A nanobody against a SpoIIIAH-like protein from Calditerricola satsumensis

An arginine in a loop is the landmark of this site on the SpoIIIAH-like family protein from Calditerricola satsumensis. Beside the loop runs a helix with both hydrophobic and polar side chains. The binder is a 117-residue nanobody. Every structure and binding effect described here is computed, and none is measured.

Target sequence, possibly one domain of the protein: MREEMRARQHEELLDVLASAEASAEAVAEAKKKLDALEDAASAEMQLEELIKAEGYADAVVMQQNGRVNVVVKAAELKPDQVLAIIHLVSNHLNISGRDVTVSFKP

Starting nanobody: QVQLVESGGGLVQSGDSLRLSCTASGRDFKDLLIGWYRQAPGKRRELVADILYDGRAHYADSVKGRFTISRDNTKDTVYLQMNSLKPEDTAVYYCNAFNLVTQEDYWGKGTQVTVSS

Here is the predicted structure of the unmutated complex.
Amino acid sequence: MREEMRARQHEELLDVLASAEASAEAVAEAKKKLDALEDAASAEMQLEELIKAEGYADAVVMQQNGRVNVVVKAAELKPDQVLAIIHLVSNHLNISGRDVTVSFKP
Amino acid sequence: QVQLVESGGGLVQSGDSLRLSCTASGRDFKDLLIGWYRQAPGKRRELVADILYDGRAHYADSVKGRFTISRDNTKDTVYLQMNSLKPEDTAVYYCNAFNLVTQEDYWGKGTQVTVSS
């Protein structure tokens, strides 16, 4: 679902960039949105690697609507672990820690 | 429970500075994301700035470069230094504490800041 929606958005933006009928304003807006989409994906991958470097077997970072959800592969997360992940994510993305949610799955 | 006490509001002229304080009571101070929201008449309450226990801060675009949030963890107190104030900064400023672990929200009563032209 999420990955399919992002792929569709990416294709739609590429279609605007390739359109001979699109206005210069529409092309500029599409390019800006495409750059933002690619930057978000890169940031998620960087964060997933940073979180795994803290000792987790796997991590998924998903940005949507200005919020970030993090799921780590672990049997449990202690409060200090949750805080550390929130600090890492909020600092890396320069967003409020309020907008970061952390959960775990074994 | 967390209680928040704000101080430092008032009436100032455009271009002036003002410093707000918010003191938190409670044992979970390091779990708290503490910040300032503001609400002008007829408008939604909006984030101004917040700060983590380790001193890392986030600011609304409208105040970047003019406002500075800081945190004194020995006094359980957060400060908002507001420089180069503009009439559009006029609002009630609320201290907020959000517990990052429990996701509980706590709000102060608010302090009025009025910036005249």
């Amino acid at each position: 679902m999420r990955e399919e929606m992002r792929a569709r958005q990416h294709e739609e933006l590429l279609d605007v960039l390739a359109s001979a009928e699109a206005s210069a304003e529409a092309v500029a807006e599409a390019k800006k949105k495409l750059d933002a989409l690619e930057d978000a994906a890169s940031a998620e991958m960087q964060l997933e690697e940073l979180i795994k470097a803290e000792g987790y077997a796997d991590a998924v970072v998903m940005q949507q609507n200005g919020r970030v959800n993090v799921v780590v592969k672990a049997a449990e997360l202690k409060p200090d672990q949750v805080l550390a992940i929130i600090h890492l994510v909020s600092n890396h993305l320069n967003i409020s820690g309020r907008d970061v949610t952390v959960s775990f799955k074994p | 429970q967390v209680q928040l006490v704000e101080s430092g509001g008032g009436l100032v002229q455009s271009g002036d500075s003002l410093r707000l304080s918010c003191t938190a009571s409670g044992r979970d101070f390091k779990d708290l994301l503490i910040g300032w929201y503001r609400q002008a008449p007829g408008k939604r309450r909006e984030l101004v700035a917040d700060i983590l226990y380790d001193g890392r801060a986030h600011y609304a675009d409208s105040v970047k470069g003019r406002f500075t949030i800081s945190r004194d963890n020995t006094k359980d107190t957060v400060y908002l230094q507001m420089n180069s104030l503009k009439p559009e900064d006029t609002a009630v400023y609320y201290c907020n504490a959000f517990n990052l672990v429990t996701q509980e929200d706590y709000w102060g009563k608010g302090t009025q800041v009025t910036v005249s032209s």

Numbering runs sequentially along each chain, not by an antibody scheme. The landmark is the target's Arg98, met by the binder's Leu33, Tyr37, Asn96, Phe98 and Asp105. All swaps are in the binder, and each trial is compared with the baseline, the best design up to that point.

Trial 1. Asp50→Asn alters a CDR2 residue that hydrogen-bonds to the target's Ser96. With this swap, the binder is predicted to grip the target far worse. No reliable bound arrangement emerges, so the new contacts are unknown. Asparagine has nearly the same shape but no charge, which suggests that the carboxylate, a stronger hydrogen-bond acceptor, matters here.

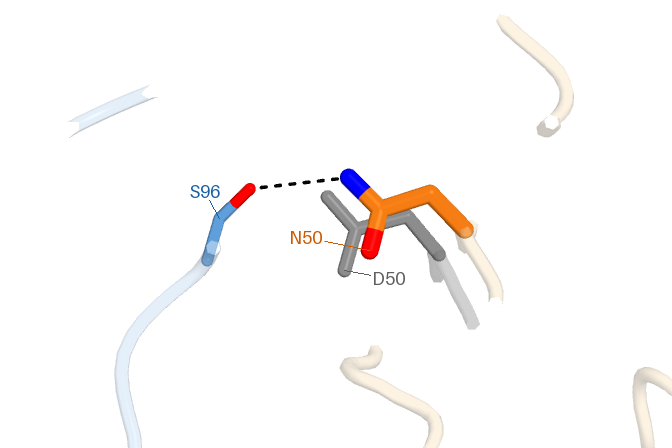
Asp50→Asn beside the target's Ser96, with the old side chain gray, the new one orange and target residues blue. The close-ups each come from a single predicted structure, whose polar contacts are dashed; the description keeps to bonds found in a majority of the models.

Trial 2. Asp105→His replaces the CDR3 residue that forms a salt bridge with the target's Arg98. The variant shows a loss of predicted affinity, and its placement on the target is uncertain. Histidine offers the arginine no negative charge, so losing the ion pair is the likely cost.

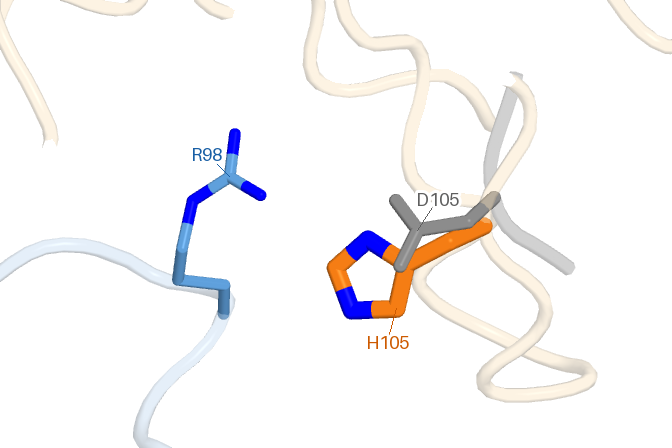
Asp105→His with the target's Arg98.

Trial 3. Tyr53→Leu + Arg56→Thr + Leu100→Ala spans CDR2 and CDR3. Tyr53 grazes the target's His87, Arg56 lies against its Asn91, and Leu100 covers its Leu83, Ile86 and Gly97. If these swaps are made, the binder is expected to bind worse. Leu53 still grazes His87, while Thr56 only brushes Asn91 and Ala100 hardly reaches Ile86. The binder's Lys30 also loses its salt bridge to the target's Asp80. Smaller side chains probably leave the helix less well covered, though no swap can be singled out.

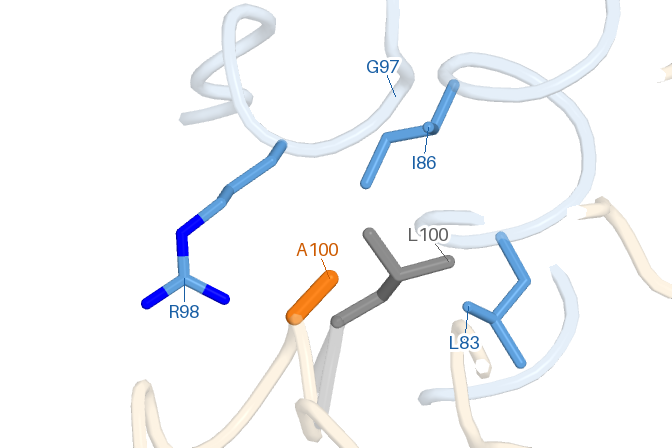
Leu100→Ala with the target's Leu83, Ile86, Gly97 and Arg98.

Trial 4. Asp54→Tyr changes a CDR2 residue that touches the target's His87 and hydrogen-bonds to it. Against the target, this makes for an essentially unchanged binder in the prediction, and Asp54 stays. The tyrosine rests on His87 without the hydrogen bond. Either that bond is worth little or the ring contact makes up for it.

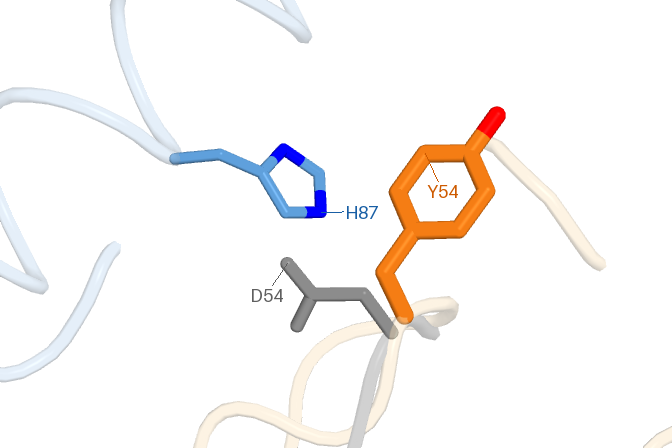
Asp54→Tyr beside the target's His87.

Trial 5. Asn96→Pro replaces a CDR3 residue that hydrogen-bonds to the target's Arg98. With proline here, the modelled grip is weaker, and the complex cannot be placed with confidence. Proline has no side-chain group to accept a bond from arginine, and it may also distort the strand leading into CDR3.

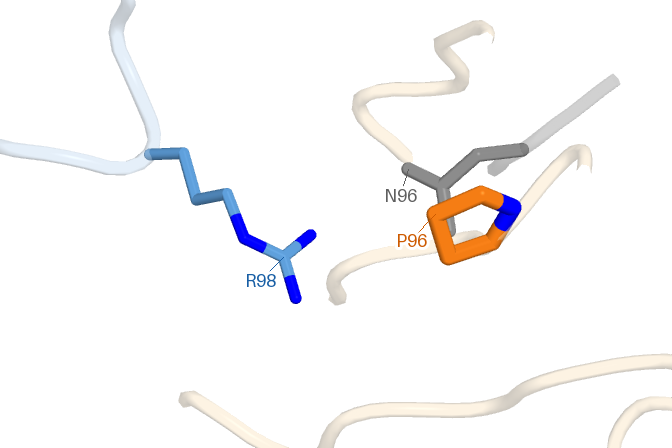
Asn96→Pro with the target's Arg98.

Trial 6. Val101→Ile enlarges a CDR3 side chain that sits against the target's Pro79 and Leu83. The variant gains predicted affinity and becomes the baseline. Isoleucine keeps those contacts and reaches the target's Val82, while the binder's His58 gains a hydrogen bond to the backbone of the target's Asn94. The extra carbon plausibly fills out the hydrophobic patch at this end of the helix.

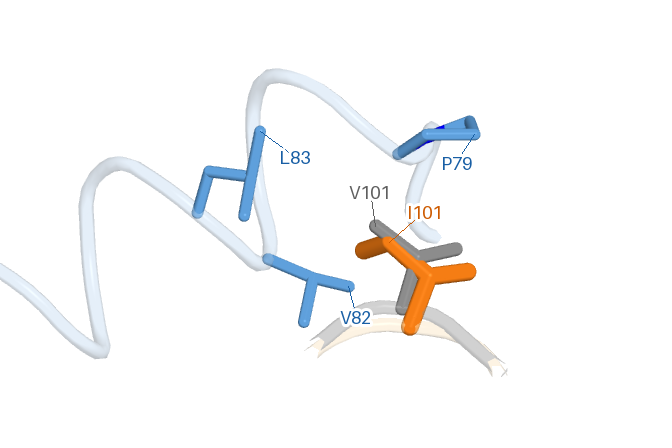
Val101→Ile with the target's Pro79, Val82 and Leu83.

Trial 7. Leu33→Ile + Leu52→Phe + Phe98→Leu alters a hydrophobic residue in each CDR. Leu33 touches the target's Gly97 and Arg98, Leu52 its His87, and Phe98 its Arg98. If all three are made, computed binding is worse. The new residues keep those partners, and Phe52 adds the target's Ile86. However, the binder's Asp54 no longer nestles against His87, and His58 loses its new backbone bond. Altered shapes may disturb the neighbours' fit, but the individual effects are unresolved.

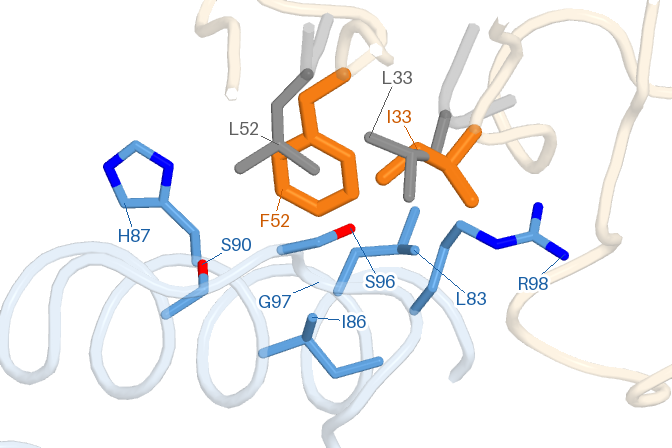
Leu33→Ile and Leu52→Phe near the target's Ile86, His87, Gly97 and Arg98.

Trial 8. Asp50→Ser + Asn96→Ile + Phe98→Glu replaces the hydrogen-bond partners of the target's Ser96 and Arg98, along with the ring lying against Arg98. Together they make for a far worse predicted binder, with no dependable docking. Glutamate might seem a natural partner for arginine, but it does not rescue this combination. The result agrees with the losses at binder positions 50 and 96 in trials 1 and 5, and says little about Glu98 alone.

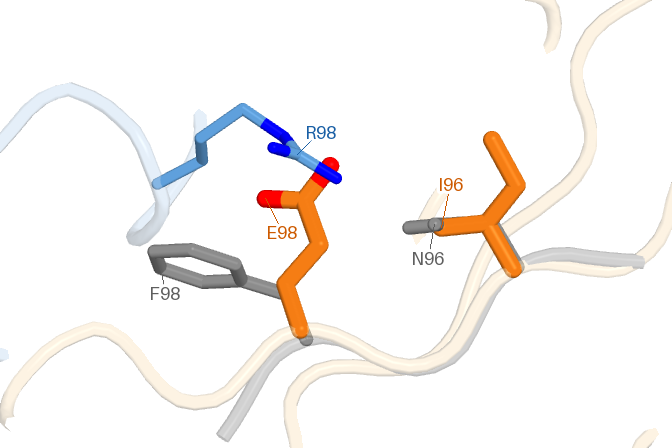
Phe98→Glu and Asn96→Ile near the target's Arg98, with the variant overlaid on the baseline's pose.

Trial 9. Leu33→Arg changes the CDR1 residue that rests on the target's Gly97 and Arg98. With arginine here, the binder is expected to grip far less well, and no convincing complex forms in the model. A long, positive side chain probably crowds the loop and repels the target's own arginine.

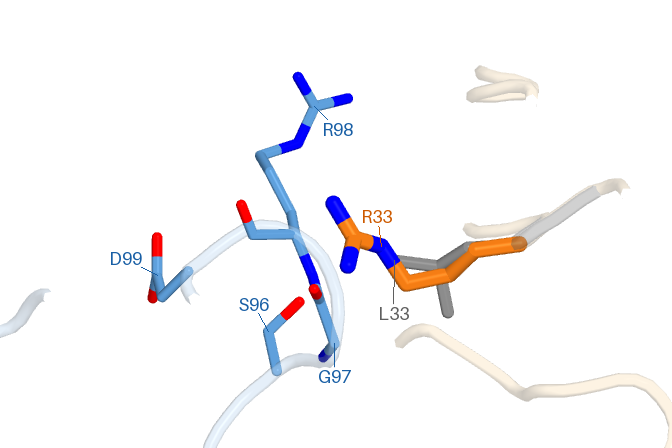
Leu33→Arg near the target's Ser96, Gly97, Arg98 and Asp99, with the variant overlaid on the baseline's pose.

Trial 10. Arg56→Phe replaces a CDR2 residue that, in the current baseline, touches and hydrogen-bonds to the target's Asn91. Predicted affinity rises, and the swap is carried forward. The ring spreads across the target's Ser90, Asn91 and Asn94, and the binder's Asp54 picks up a hydrogen bond to Asn91. Although this surface is polar, a flat, rigid ring seems to cover it better than a flexible arginine.

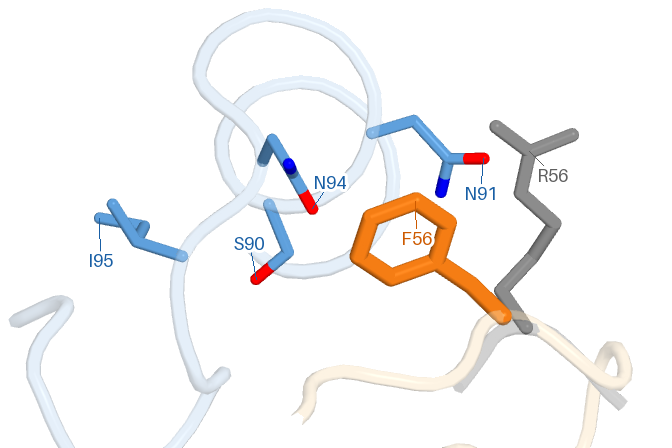
Arg56→Phe with the target's Ser90, Asn91, Asn94 and Ile95.

Trial 11. Gln103→His changes a CDR3 residue with no lasting contact with the target. If it is made, the binder is predicted to bind about equally well, so the baseline stands. Histidine also stays clear of the target. The bond between the binder's Asp54 and the target's Asn91 disappears, apparently at little cost.

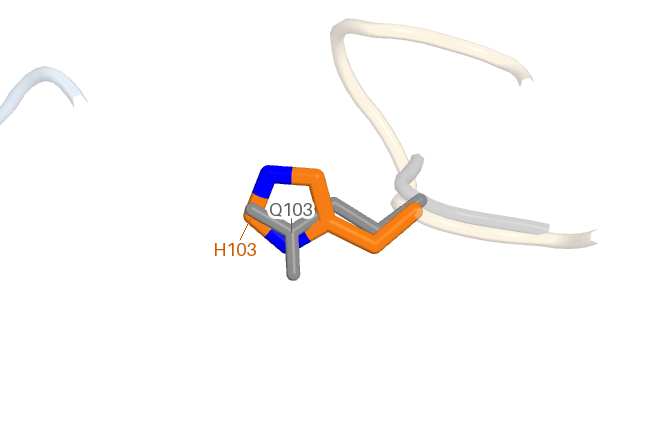
Gln103→His, with no target residue near enough to be drawn.

Trial 12. Leu33→Met + Asp54→Ile + Ile101→Glu reaches across the site. Leu33 meets the target's Gly97 and Arg98, Asp54 bonds to its His87 and Asn91, and Ile101 covers its Pro79, Val82 and Leu83. The set makes for a much poorer binder in the computation, with no trustworthy placement. A carboxylate on the hydrophobic patch is one plausible cause and a poor fit of Met33 another, but the trial cannot separate them.

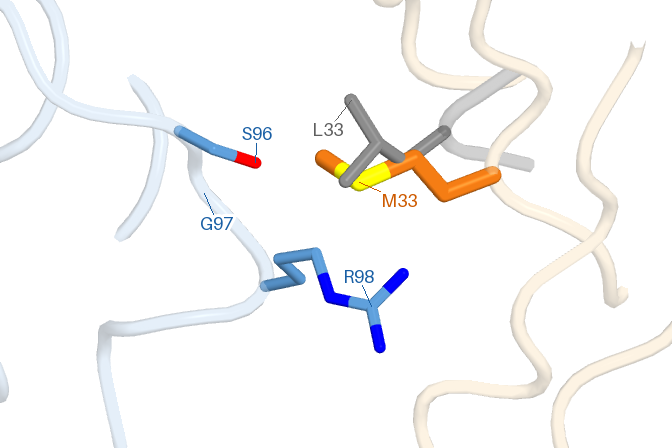
Leu33→Met with the target's Ser96, Gly97 and Arg98.

Trial 13. Lys30→Arg exchanges a CDR1 residue that forms a salt bridge with the target's Asp80 and leans on its Leu83. With this swap, the predicted grip is about the same, and lysine stays. Arginine reproduces both interactions, so either long, positive side chain appears to serve.

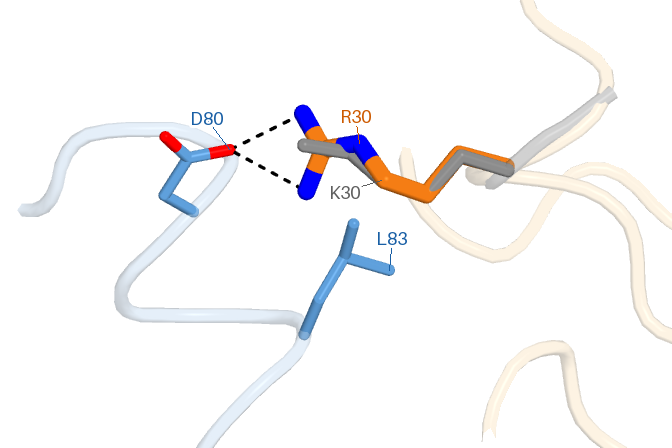
Lys30→Arg with the target's Asp80 and Leu83.

Trial 14. Leu33→Tyr puts a ring where leucine meets the target's Gly97 and Arg98. The variant suffers a large loss of predicted affinity. Tyrosine still touches both residues, but the nanobody docks differently. Its Phe56 gains contact with the target's His87, and its His58 and Asp61 with the target's Asn94. Meanwhile Leu52 and Asp54 lose their seat on His87, and Lys30 its salt bridge. The ring is probably too bulky for the original fit.

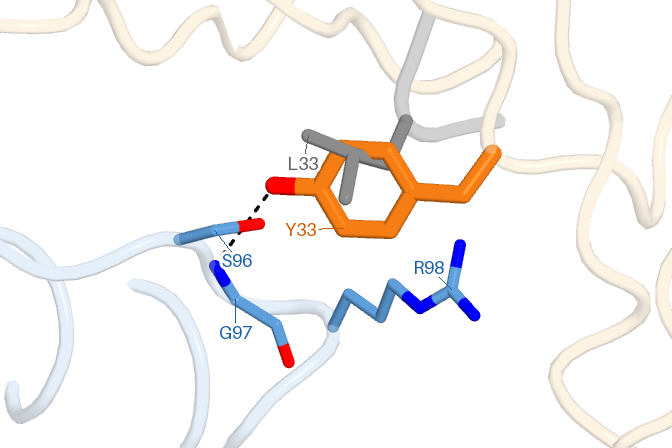
Leu33→Tyr with the target's Ser96, Gly97 and Arg98.

Trial 15. Leu33→Gly + Leu100→Val + Ile101→Arg changes the contact with the target's Gly97 and Arg98 (Leu33), with its Leu83 and Ile86 (Leu100), and with its Pro79, Val82 and Leu83 (Ile101). If these are made, binding is expected to be far worse. None of the new residues keeps a consistent hold, and the nanobody moves: its Leu52 goes to Gly97, its Tyr53 and Asp54 go to Leu83, and the Lys30 salt bridge breaks. Removing so much hydrophobic contact at once likely unseats it.

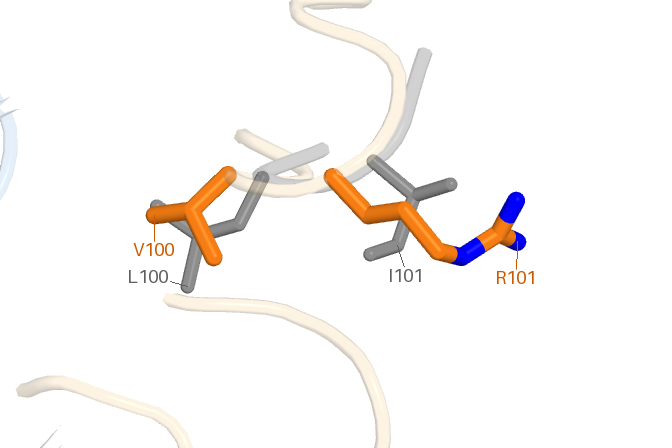
Leu100→Val and Ile101→Arg, with the old binder overlaid on the new pose and no target residue near enough to be drawn.

Trial 16. Leu33→Thr + Phe56→Leu + Phe98→Ser shrinks the residues lying on the target's Gly97 and Arg98 (Leu33), on its Ser90, Asn91 and Asn94 (Phe56), and on its Arg98 (Phe98). This makes for a far weaker modelled binder. Thr33 loses touch, Ser98 only skims Arg98, and Leu56 trades Asn94 for the target's His87. The binder's Leu100 leaves the target's Leu83 for Arg98, Tyr53 engages Leu83, and the Lys30 salt bridge is lost. Stripping the cover from Arg98 is a likely contributor, though it is not tested alone.

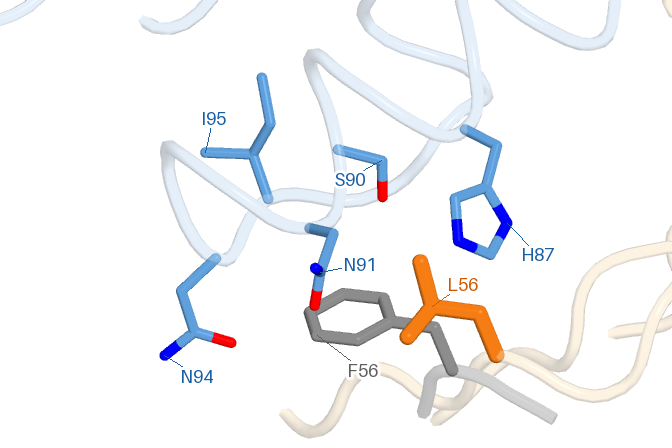
Phe56→Leu with the target's His87, Ser90, Asn91, Asn94 and Ile95.

Trial 17. Phe56→His changes the ring that covers the target's Ser90, Asn91 and Asn94. With histidine, the computed grip is about the same, and phenylalanine is retained. The smaller ring gives up Asn94 but keeps the others, hydrogen-bonding to Asn91 and to the backbone of Ser90. Polar bonds seem to offset the lost coverage.

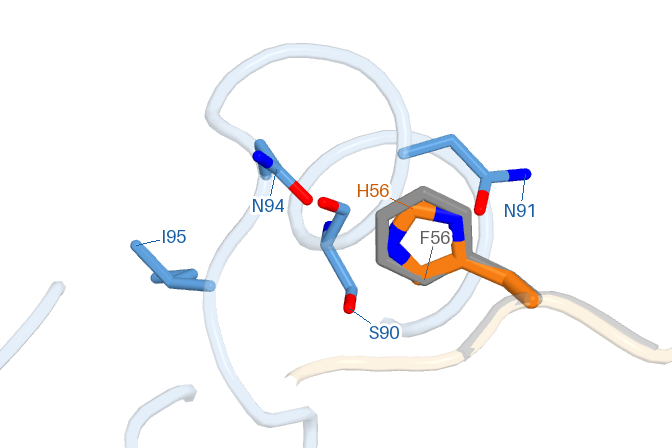
Phe56→His with the target's Ser90, Asn91, Asn94 and Ile95.

Trial 18. Asp31→Tyr + Asp54→Leu + Gln103→His involves every CDR. Asp31 just brushes the target's Leu83, Asp54 bonds to its His87 and Asn91, and Gln103 has no regular partner. The variant gains predicted affinity, and all three swaps enter the baseline. Tyr31 lies over the target's Pro79 and Leu83 and hydrogen-bonds to its Asp80, while the binder's Leu100 and Ile101 release Leu83. Leu54 touches His87 without bonding, Leu52 reaches the target's Ile86, and His103 remains out of contact. Tyr31 is the most plausible source of the gain, given trials 4 and 11, but it is not isolated.

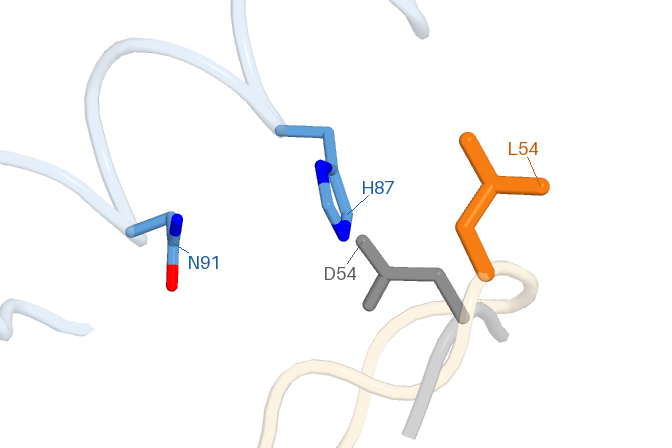
Asp54→Leu with the target's His87 and Asn91.

Trial 19. Leu54→Ser replaces the leucine resting against the target's His87. If it is made, the binder is expected to bind about as well, and Leu54 stays. Serine keeps the contact and adds a hydrogen bond to His87, while the binder's Leu52 and Phe56 lose touch with the target's Ile86 and Asn94, respectively. As in trial 4, this position seems to accept quite different chemistries.

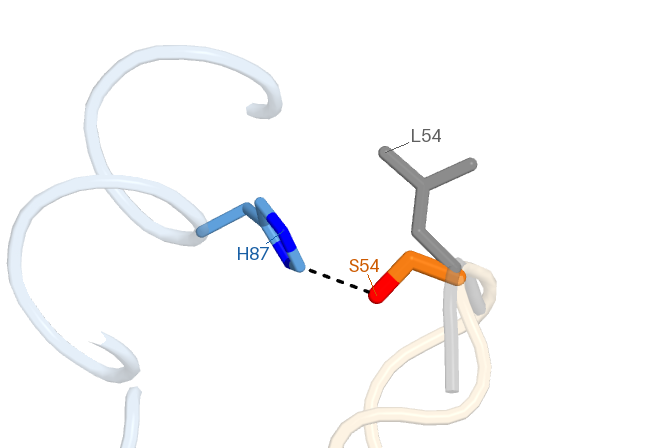
Leu54→Ser beside the target's His87.

The best design overall is the one from trial 18, carrying Asp31→Tyr + Asp54→Leu + Arg56→Phe + Val101→Ile + Gln103→His. It is predicted to bind far better than the starting nanobody, and its interface is modelled with confidence.

Final nanobody: QVQLVESGGGLVQSGDSLRLSCTASGRDFKYLLIGWYRQAPGKRRELVADILYLGFAHYADSVKGRFTISRDNTKDTVYLQMNSLKPEDTAVYYCNAFNLITHEDYWGKGTQVTVSS

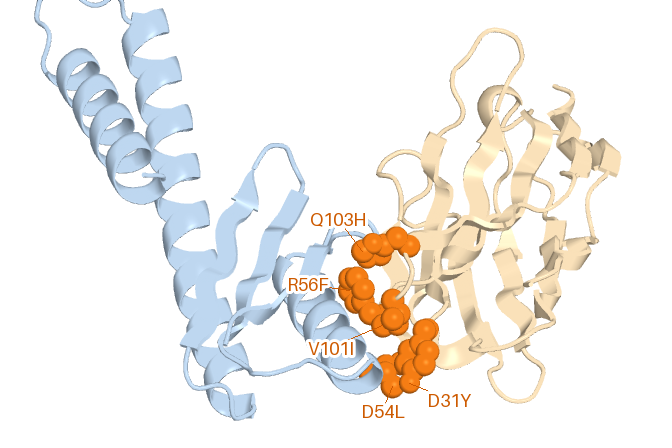
The whole final complex, with the target pale blue, the binder pale orange and the side chains that differ from the start as orange spheres.

At the target's loop, the predictions favor keeping the original chemistry. Its Arg98 is met by a negative charge from the binder's Asp105, hydrogen bonds from Asn96 and Tyr37, and hydrophobic cover from Leu33 and Phe98. Its Ser96 prefers the binder's Asp50 to the neutral amide. Tyr37 is never varied, and Phe98 only alongside other swaps.

Along the helix, the predictions favor fuller coverage. The target's Pro79, Val82, Leu83 and Ile86 suit sizeable hydrophobic side chains, here the binder's Tyr31, Leu52, Leu100 and Ile101. The target's Asp80 pairs with lysine or arginine at binder position 30, and its Ser90 and Asn91 suit a flat ring, phenylalanine or histidine, at position 56. Binder positions 54 and 103 appear tolerant.

The predictions argue against removing the binder's acids at 50 and 105, against proline at 96, and against a positive charge or bulky ring at 33, where every variant lacking leucine fares worse. On weaker evidence from combined swaps, they also disfavor shrinking Phe98 or Leu100, or placing a charge at 101.